Editing a minibinder against the phase 1 flagellin transcriptional repressor

The target was the phase 1 flagellin transcriptional repressor of Enterobacteriaceae, and the binder was a 73-residue miniprotein. All structures and binding outcomes described here were computed, and none was measured.

Target sequence: MNDISYGREAEKWPREYSMLARRIQFLRFNDYPVKLVSGNGQSIIGYISKFNQKENMILASDEAKGSNRIEVKLEFLASLEELPISENLTSRLIAADFFNVQPCEPTRKDFFSICNKCFKQGVGIKVHMLDGRILIGETTGVNACQVGMIRPNGNHMQIMFDWVSRITSSDYSD

Starting binder: MFTDRESVLAALEALMEKYRKEGNSDAYAMVMGVKEFVKRASPEEFERFLAGEGNKNYSAEEVREILDALERL

Predicted structure:
Amino acid sequence: MNDISYGREAEKWPREYSMLARRIQFLRFNDYPVKLVSGNGQSIIGYISKFNQKENMILASDEAKGSNRIEVKLEFLASLEELPISENLTSRLIAADFFNVQPCEPTRKDFFSICNKCFKQGVGIKVHMLDGRILIGETTGVNACQVGMIRPNGNHMQIMFDWVSRITSSDYSD
Amino acid sequence: MFTDRESVLAALEALMEKYRKEGNSDAYAMVMGVKEFVKRASPEEFERFLAGEGNKNYSAEEVREILDALERL
């Protein structure tokens, strides 16, 4: 399959984070370390110590029950990567002050069709992020707001469409 | 029904494949999370799961729904 999508030109007023929220709670309850990347490409590595679902906000910390906490608003979250729980992970919250700053506008695109087609067919996708990252992996599900993928390193990742410029099937060369 | 952990994990993978082909992302994600739980479960947690009991991550109803779906594969 050789498809490319720049997304549908529809506006999405309130973002729904139900799929992401379910995964966040699992990761929090099981003490998985995570890498969180903002729409502007700022990243932190830490643990999800709390999730304020009413405010769509994660409290990230340097330890699973740590007191050194940083607020992460889901509206600025571009990707969440689940890191291996068995690694000797040192938290990297130092650069987190810039996470909730929006230096550019989100795309407000919908990539459901290409992602769902690839999901059903078992074909990988290539996701071009606004921050310049190119993320390749096998899809693990999709809704109107996000797609999950298993990276080549085996890590599960959630990618928010608001911060995506285009998506192609993995068989497609730009 | 009552099998070793590896047999349960293989069945969960087959169930994920079924939901993937159906385009059922919610069910796929649910079973994937259950597989991750079963992979890490203590022997006691695993036996409770096989008995259809709820846990910190999943209600008894959710567990029983998955076990029923596994039996129908």

The site spanned a target helix carrying R22, R23 and F26, a strand surface around T140 and H156, and a second helical patch at F119. The starting binder met it mainly with helix 2. Binder Y28 lay against target F119 and T140, M32 against T140 and H156, and S25 hydrogen-bonded to the backbone of target V142. Binder E36 formed a salt bridge with target R23, close to the like-charged target E82. From helix 1, binder R20 reached the backbone of target F119 and K120.

Design 1. With E36L/K56P, the binder was predicted to bind far more loosely than the starting design. Leucine in helix 2 kept the contact with target F26 but gave up the salt bridge to R23, and the loop proline only grazed target F29, as the lysine had. Binder N57 gained a hydrogen bond to target N30, while R40 left target Y32. A hydrocarbon side chain may suit the charged surroundings of position 36 poorly, though proline could also have strained the loop. The starting design remained the current lead.

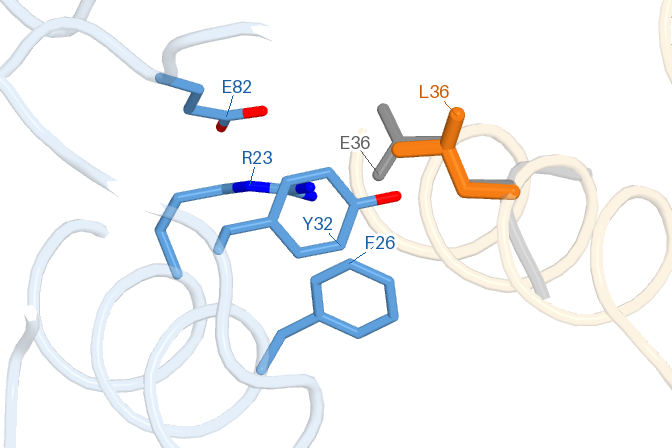
E36L beside target R23, F26, Y32 and E82, with the old side chain gray, the new one orange and target residues blue. Each close-up shows one of several predicted models, with close polar atoms joined by dashes; the description keeps to bonds found in a majority of the models.

Design 2. With G33M/E36Q in place, the modelled binder bound better. Glycine 33 in helix 2 had hardly reached the target, whereas methionine lay across target R22, R23 and F26. Glutamine 36 hydrogen-bonded to both R23 and E82 and rested against F26 and H156. An amide can donate and accept hydrogen bonds, so it plausibly suited this pair of opposite charges better than glutamate, which would repel E82. The edits were not separated, and both were carried into the new lead.

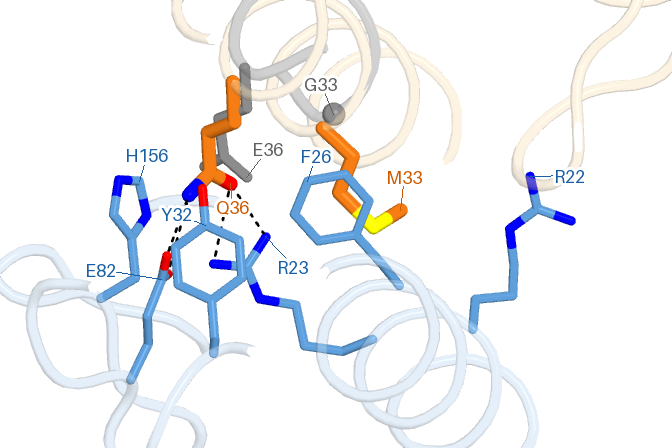
G33M and E36Q with target R22, R23, F26, Y32, E82 and H156.

Design 3. All told, M33Y/Q36E was predicted to bind much more weakly than the current lead. Tyrosine touched target R23 but lost methionine's contacts with R22 and F26. Glutamate restored the R23 salt bridge and hydrogen-bonded to H156, but no longer engaged E82 or F26. The salt bridge evidently did not make up for the losses, which could have come from either edit.

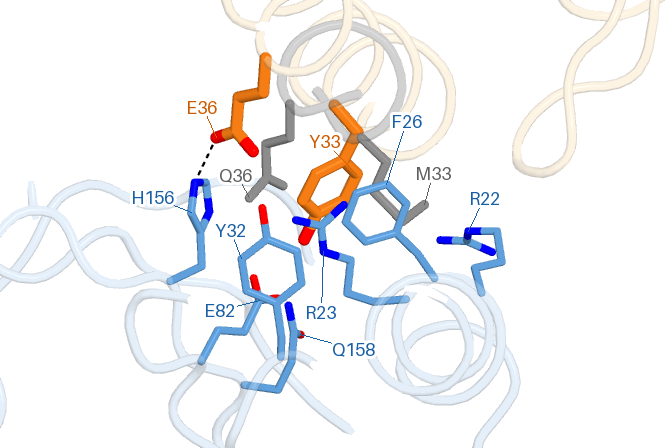
M33Y and Q36E with target R22, R23, F26, Y32, E82, H156 and Q158.

Design 4. M32L yielded a binder expected to grip about as firmly as the current lead. Leucine occupied the same helix 2 position against target T140 and H156, and binder R20 picked up a contact with target K120. Either medium-sized hydrophobic side chain seemed adequate, and methionine stayed.

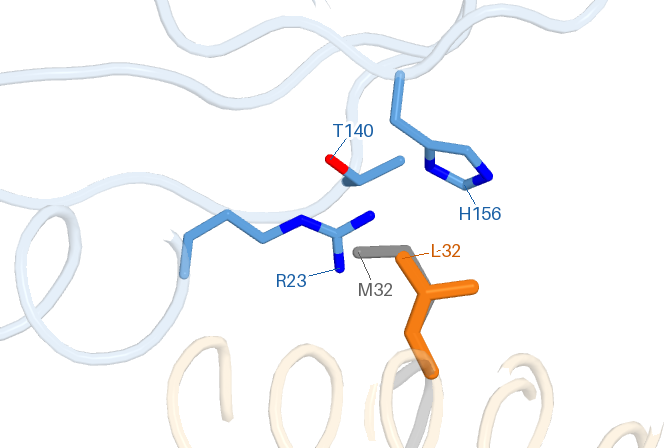
M32L with target R23, T140 and H156.

Design 5. Q36W/K56W lowered the predicted affinity. Tryptophan 36 lay against target F26, N30 and Y32 and hydrogen-bonded to Y32, abandoning glutamine's bonds to R23 and E82. Tryptophan 56 only brushed target N30, where lysine had touched F29 and bonded to its backbone. Binder M33 also lost target R23, and N57 lost its bond to N30. The added aromatic surface apparently did not replace these interactions, and neither edit was kept.

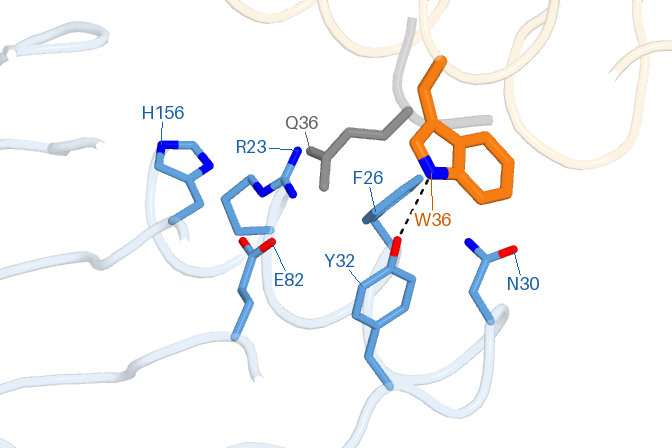
Q36W with target R23, F26, N30, Y32, E82 and H156.

Design 6. D26M/Y28S was a large predicted setback. The variant could not be placed reliably on the target, so its contacts were unknown. In the current lead, binder D26 only skimmed target M19, while its helix 2 neighbour Y28 lay against F119 and T140. Loss of that ring was the likelier cause, although the paired edits left this unproven.

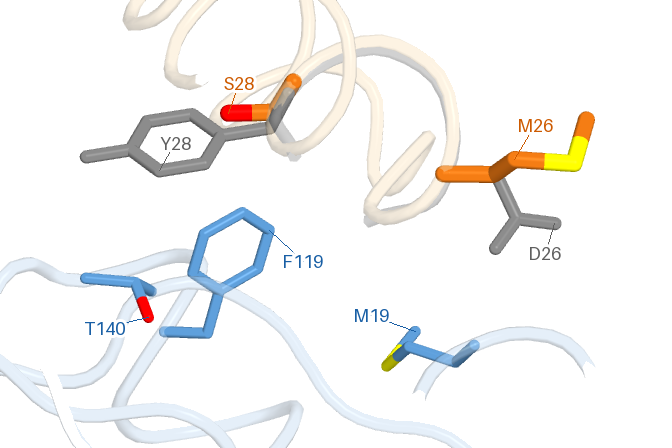
D26M and Y28S overlaid on the earlier design's pose, with target M19, F119 and T140.

Design 7. Once R20K/M33Y was introduced, the computed binding became far looser. Lysine in helix 1 still touched target F119 and found a salt bridge with E138, but lost arginine's hydrogen bonds to the F119 and K120 backbone. Tyrosine traded target R22 and F26 for H156 and a hydrogen bond to Q158, keeping R23. Binder S25 also left target G141 and V142, suggesting a shifted pose. Both designs containing Y33 fared badly, but each carried a second edit.

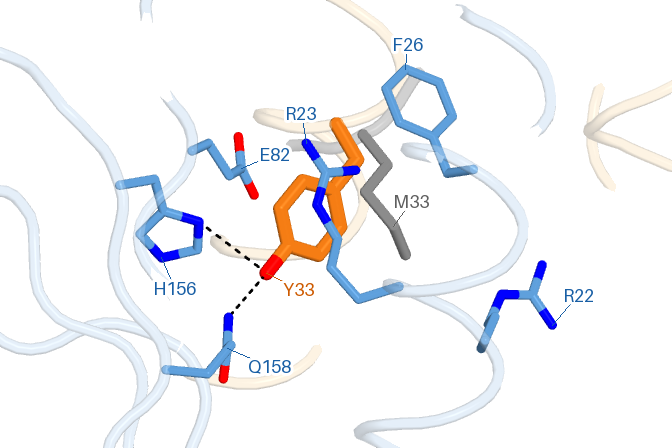
M33Y with target R22, R23, F26, E82, H156 and Q158.

Design 8. With M30L in place, the binder was predicted to bind better. Methionine 30 in helix 2 had made no consistent target contact, and leucine only just reached target R22. The larger changes lay elsewhere: binder E62 in helix 4 formed a salt bridge with R22, and loop residue N57 bonded to R22 through its backbone and settled against F26. Binder M33 meanwhile lost R22 and R23. Leucine may have acted indirectly, by adjusting how the binder presented its loop and helix 4. This became the current lead.

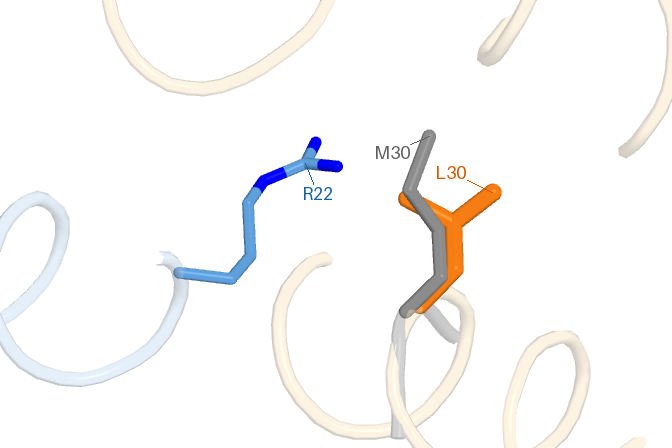
M30L with target R22.

Design 9. Overall, K39A was predicted to bind no differently from the current lead. Neither lysine nor alanine at this helix 2 position made a lasting target contact, which probably explained the indifference. Lysine was retained.

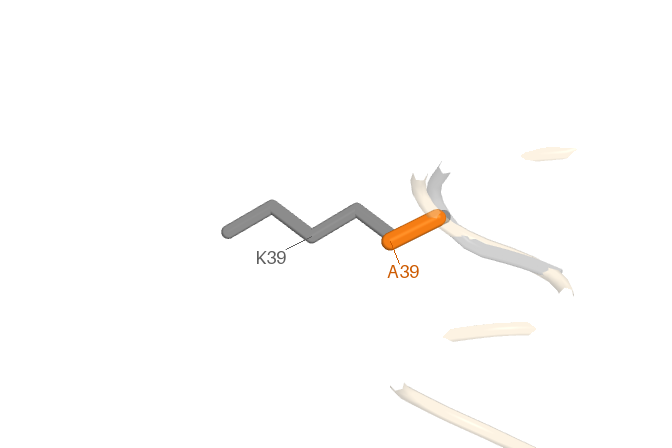
K39A, with no target residue near enough to be drawn.

Design 10. M32L, now on the L30 background, gave a modelled grip about as firm as the current lead's. Leucine again matched methionine's contacts with target T140 and H156, although binder Q36 slipped away from H156. As in design 4, the edit was not adopted.

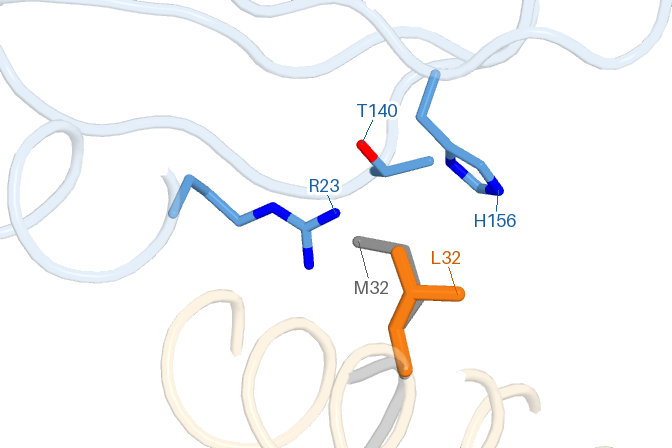
M32L with target R23, T140 and H156.

Design 11. K21R roughly preserved the computed affinity. Both side chains at this helix 1 position made only glancing contact with target K120. The edit kept the positive charge, added no interaction and was not carried forward.

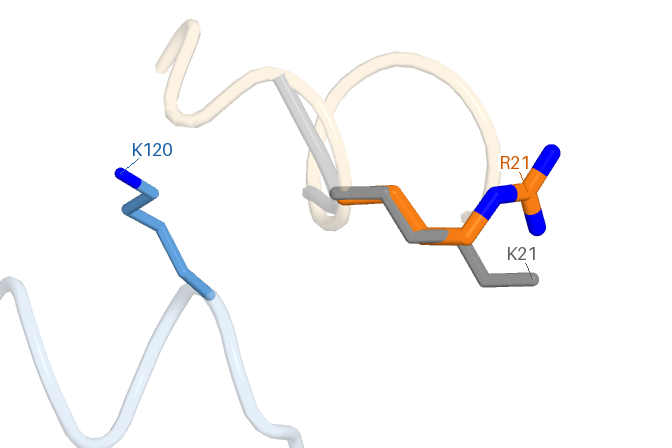
K21R with target K120.

Design 12. K21E was likely a wash in predicted binding. Reversing the charge might have attracted target K120, but glutamate merely grazed it. Together with design 11, this suggested that position 21 was too peripheral for its charge to matter, and lysine stayed.

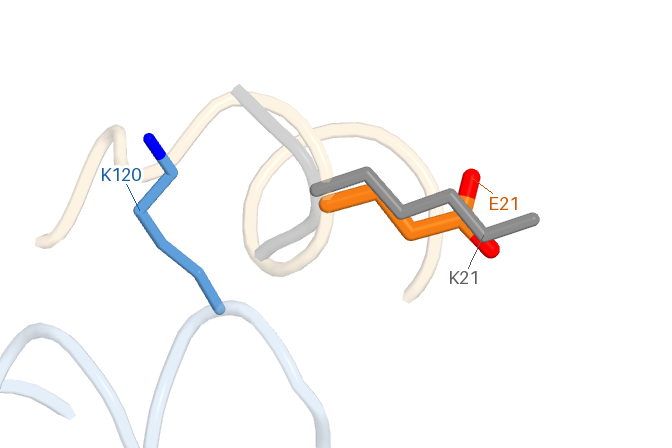
K21E with target K120.

Design 13. With A29Q/F37W, both in helix 2, the binder was expected to bind about as before. Alanine had made no regular contact, whereas glutamine touched target M19 and T140 and hydrogen-bonded to the T140 backbone. Tryptophan, like phenylalanine, stayed at the fringe of target F26 and N30. The contacts did not explain why the added interactions brought no gain, and the current lead stood.

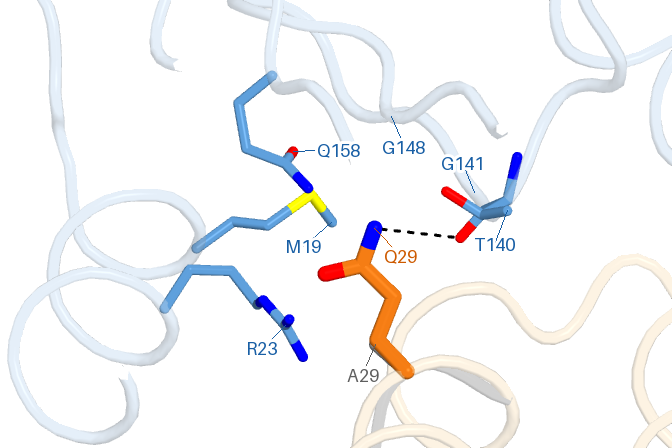
A29Q with target M19, R23, T140, G141, G148 and Q158.

Design 14. With F37P, the modelled binder bound far worse. Proline actually met target F26 more closely than phenylalanine had, and binder M33 regained target R22, while Q36 lost H156. These shifts hardly accounted for so large a drop. Proline lacks the backbone NH that a helix needs, so it probably distorted helix 2, whereas tryptophan at this position had been tolerated.

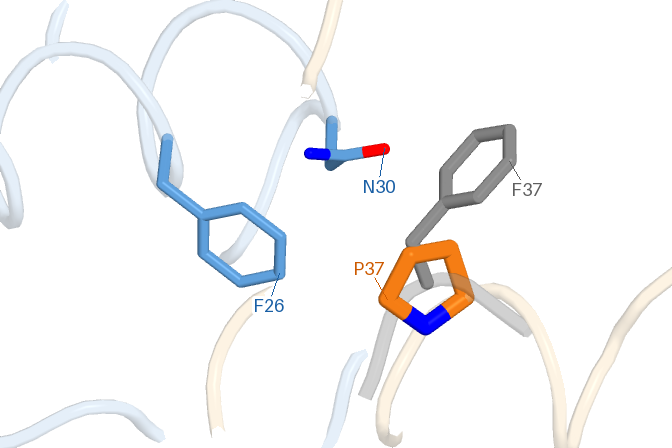
F37P with target F26 and N30.

Design 15. R20S/Q36F was predicted to bind much more weakly, and no dependable bound arrangement emerged. In the current lead, binder R20 had bonded to the target F119 backbone and touched F119 and G122, while Q36 linked target R23 and E82. Serine was presumably too short for the first role, and phenylalanine had no polar group for the second. Their separate costs were unresolved.

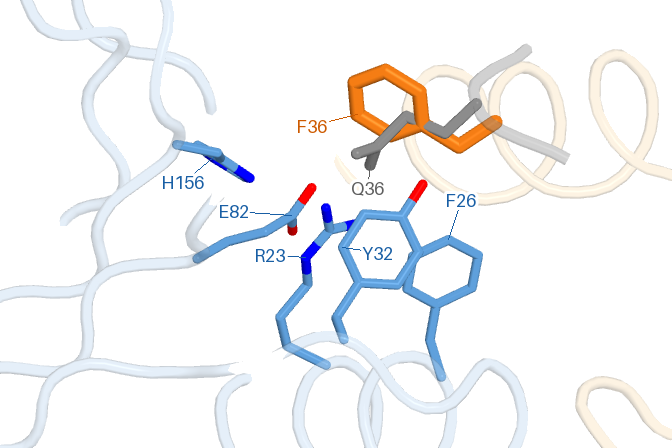
Q36F with target R23, F26, Y32, E82 and H156.

The best design overall was design 8, carrying M30L/G33M/E36Q. It was predicted to bind far better than the start, with a confidently modelled interface.

Final binder: MFTDRESVLAALEALMEKYRKEGNSDAYALVMMVKQFVKRASPEEFERFLAGEGNKNYSAEEVREILDALERL

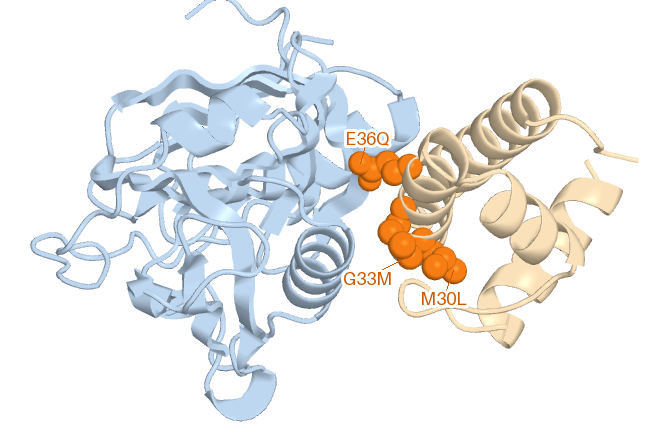
The final complex, with the target pale blue, the binder pale orange and the side chains that differ from the start as orange spheres.

For this target, the predictions favored a binder with an intact helix 2 carrying an aromatic ring at 28 against target F119 and T140, methionine or leucine at 32 against T140 and H156, methionine at 33 against F26, and a neutral amide at 36 between R23 and E82. They also favored leucine at 30, which came with binder N57 and E62 engaging target R22. Arginine at 20 and serine at 25 supplied hydrogen bonds to the target backbone, while positions 21 and 39 tolerated the changes tried.

The predictions argued most directly against proline at 37. On the evidence of paired edits only, they also disfavored acidic or hydrophobic residues at 36, tyrosine at 33, proline or tryptophan at 56, and shortening R20 or Y28.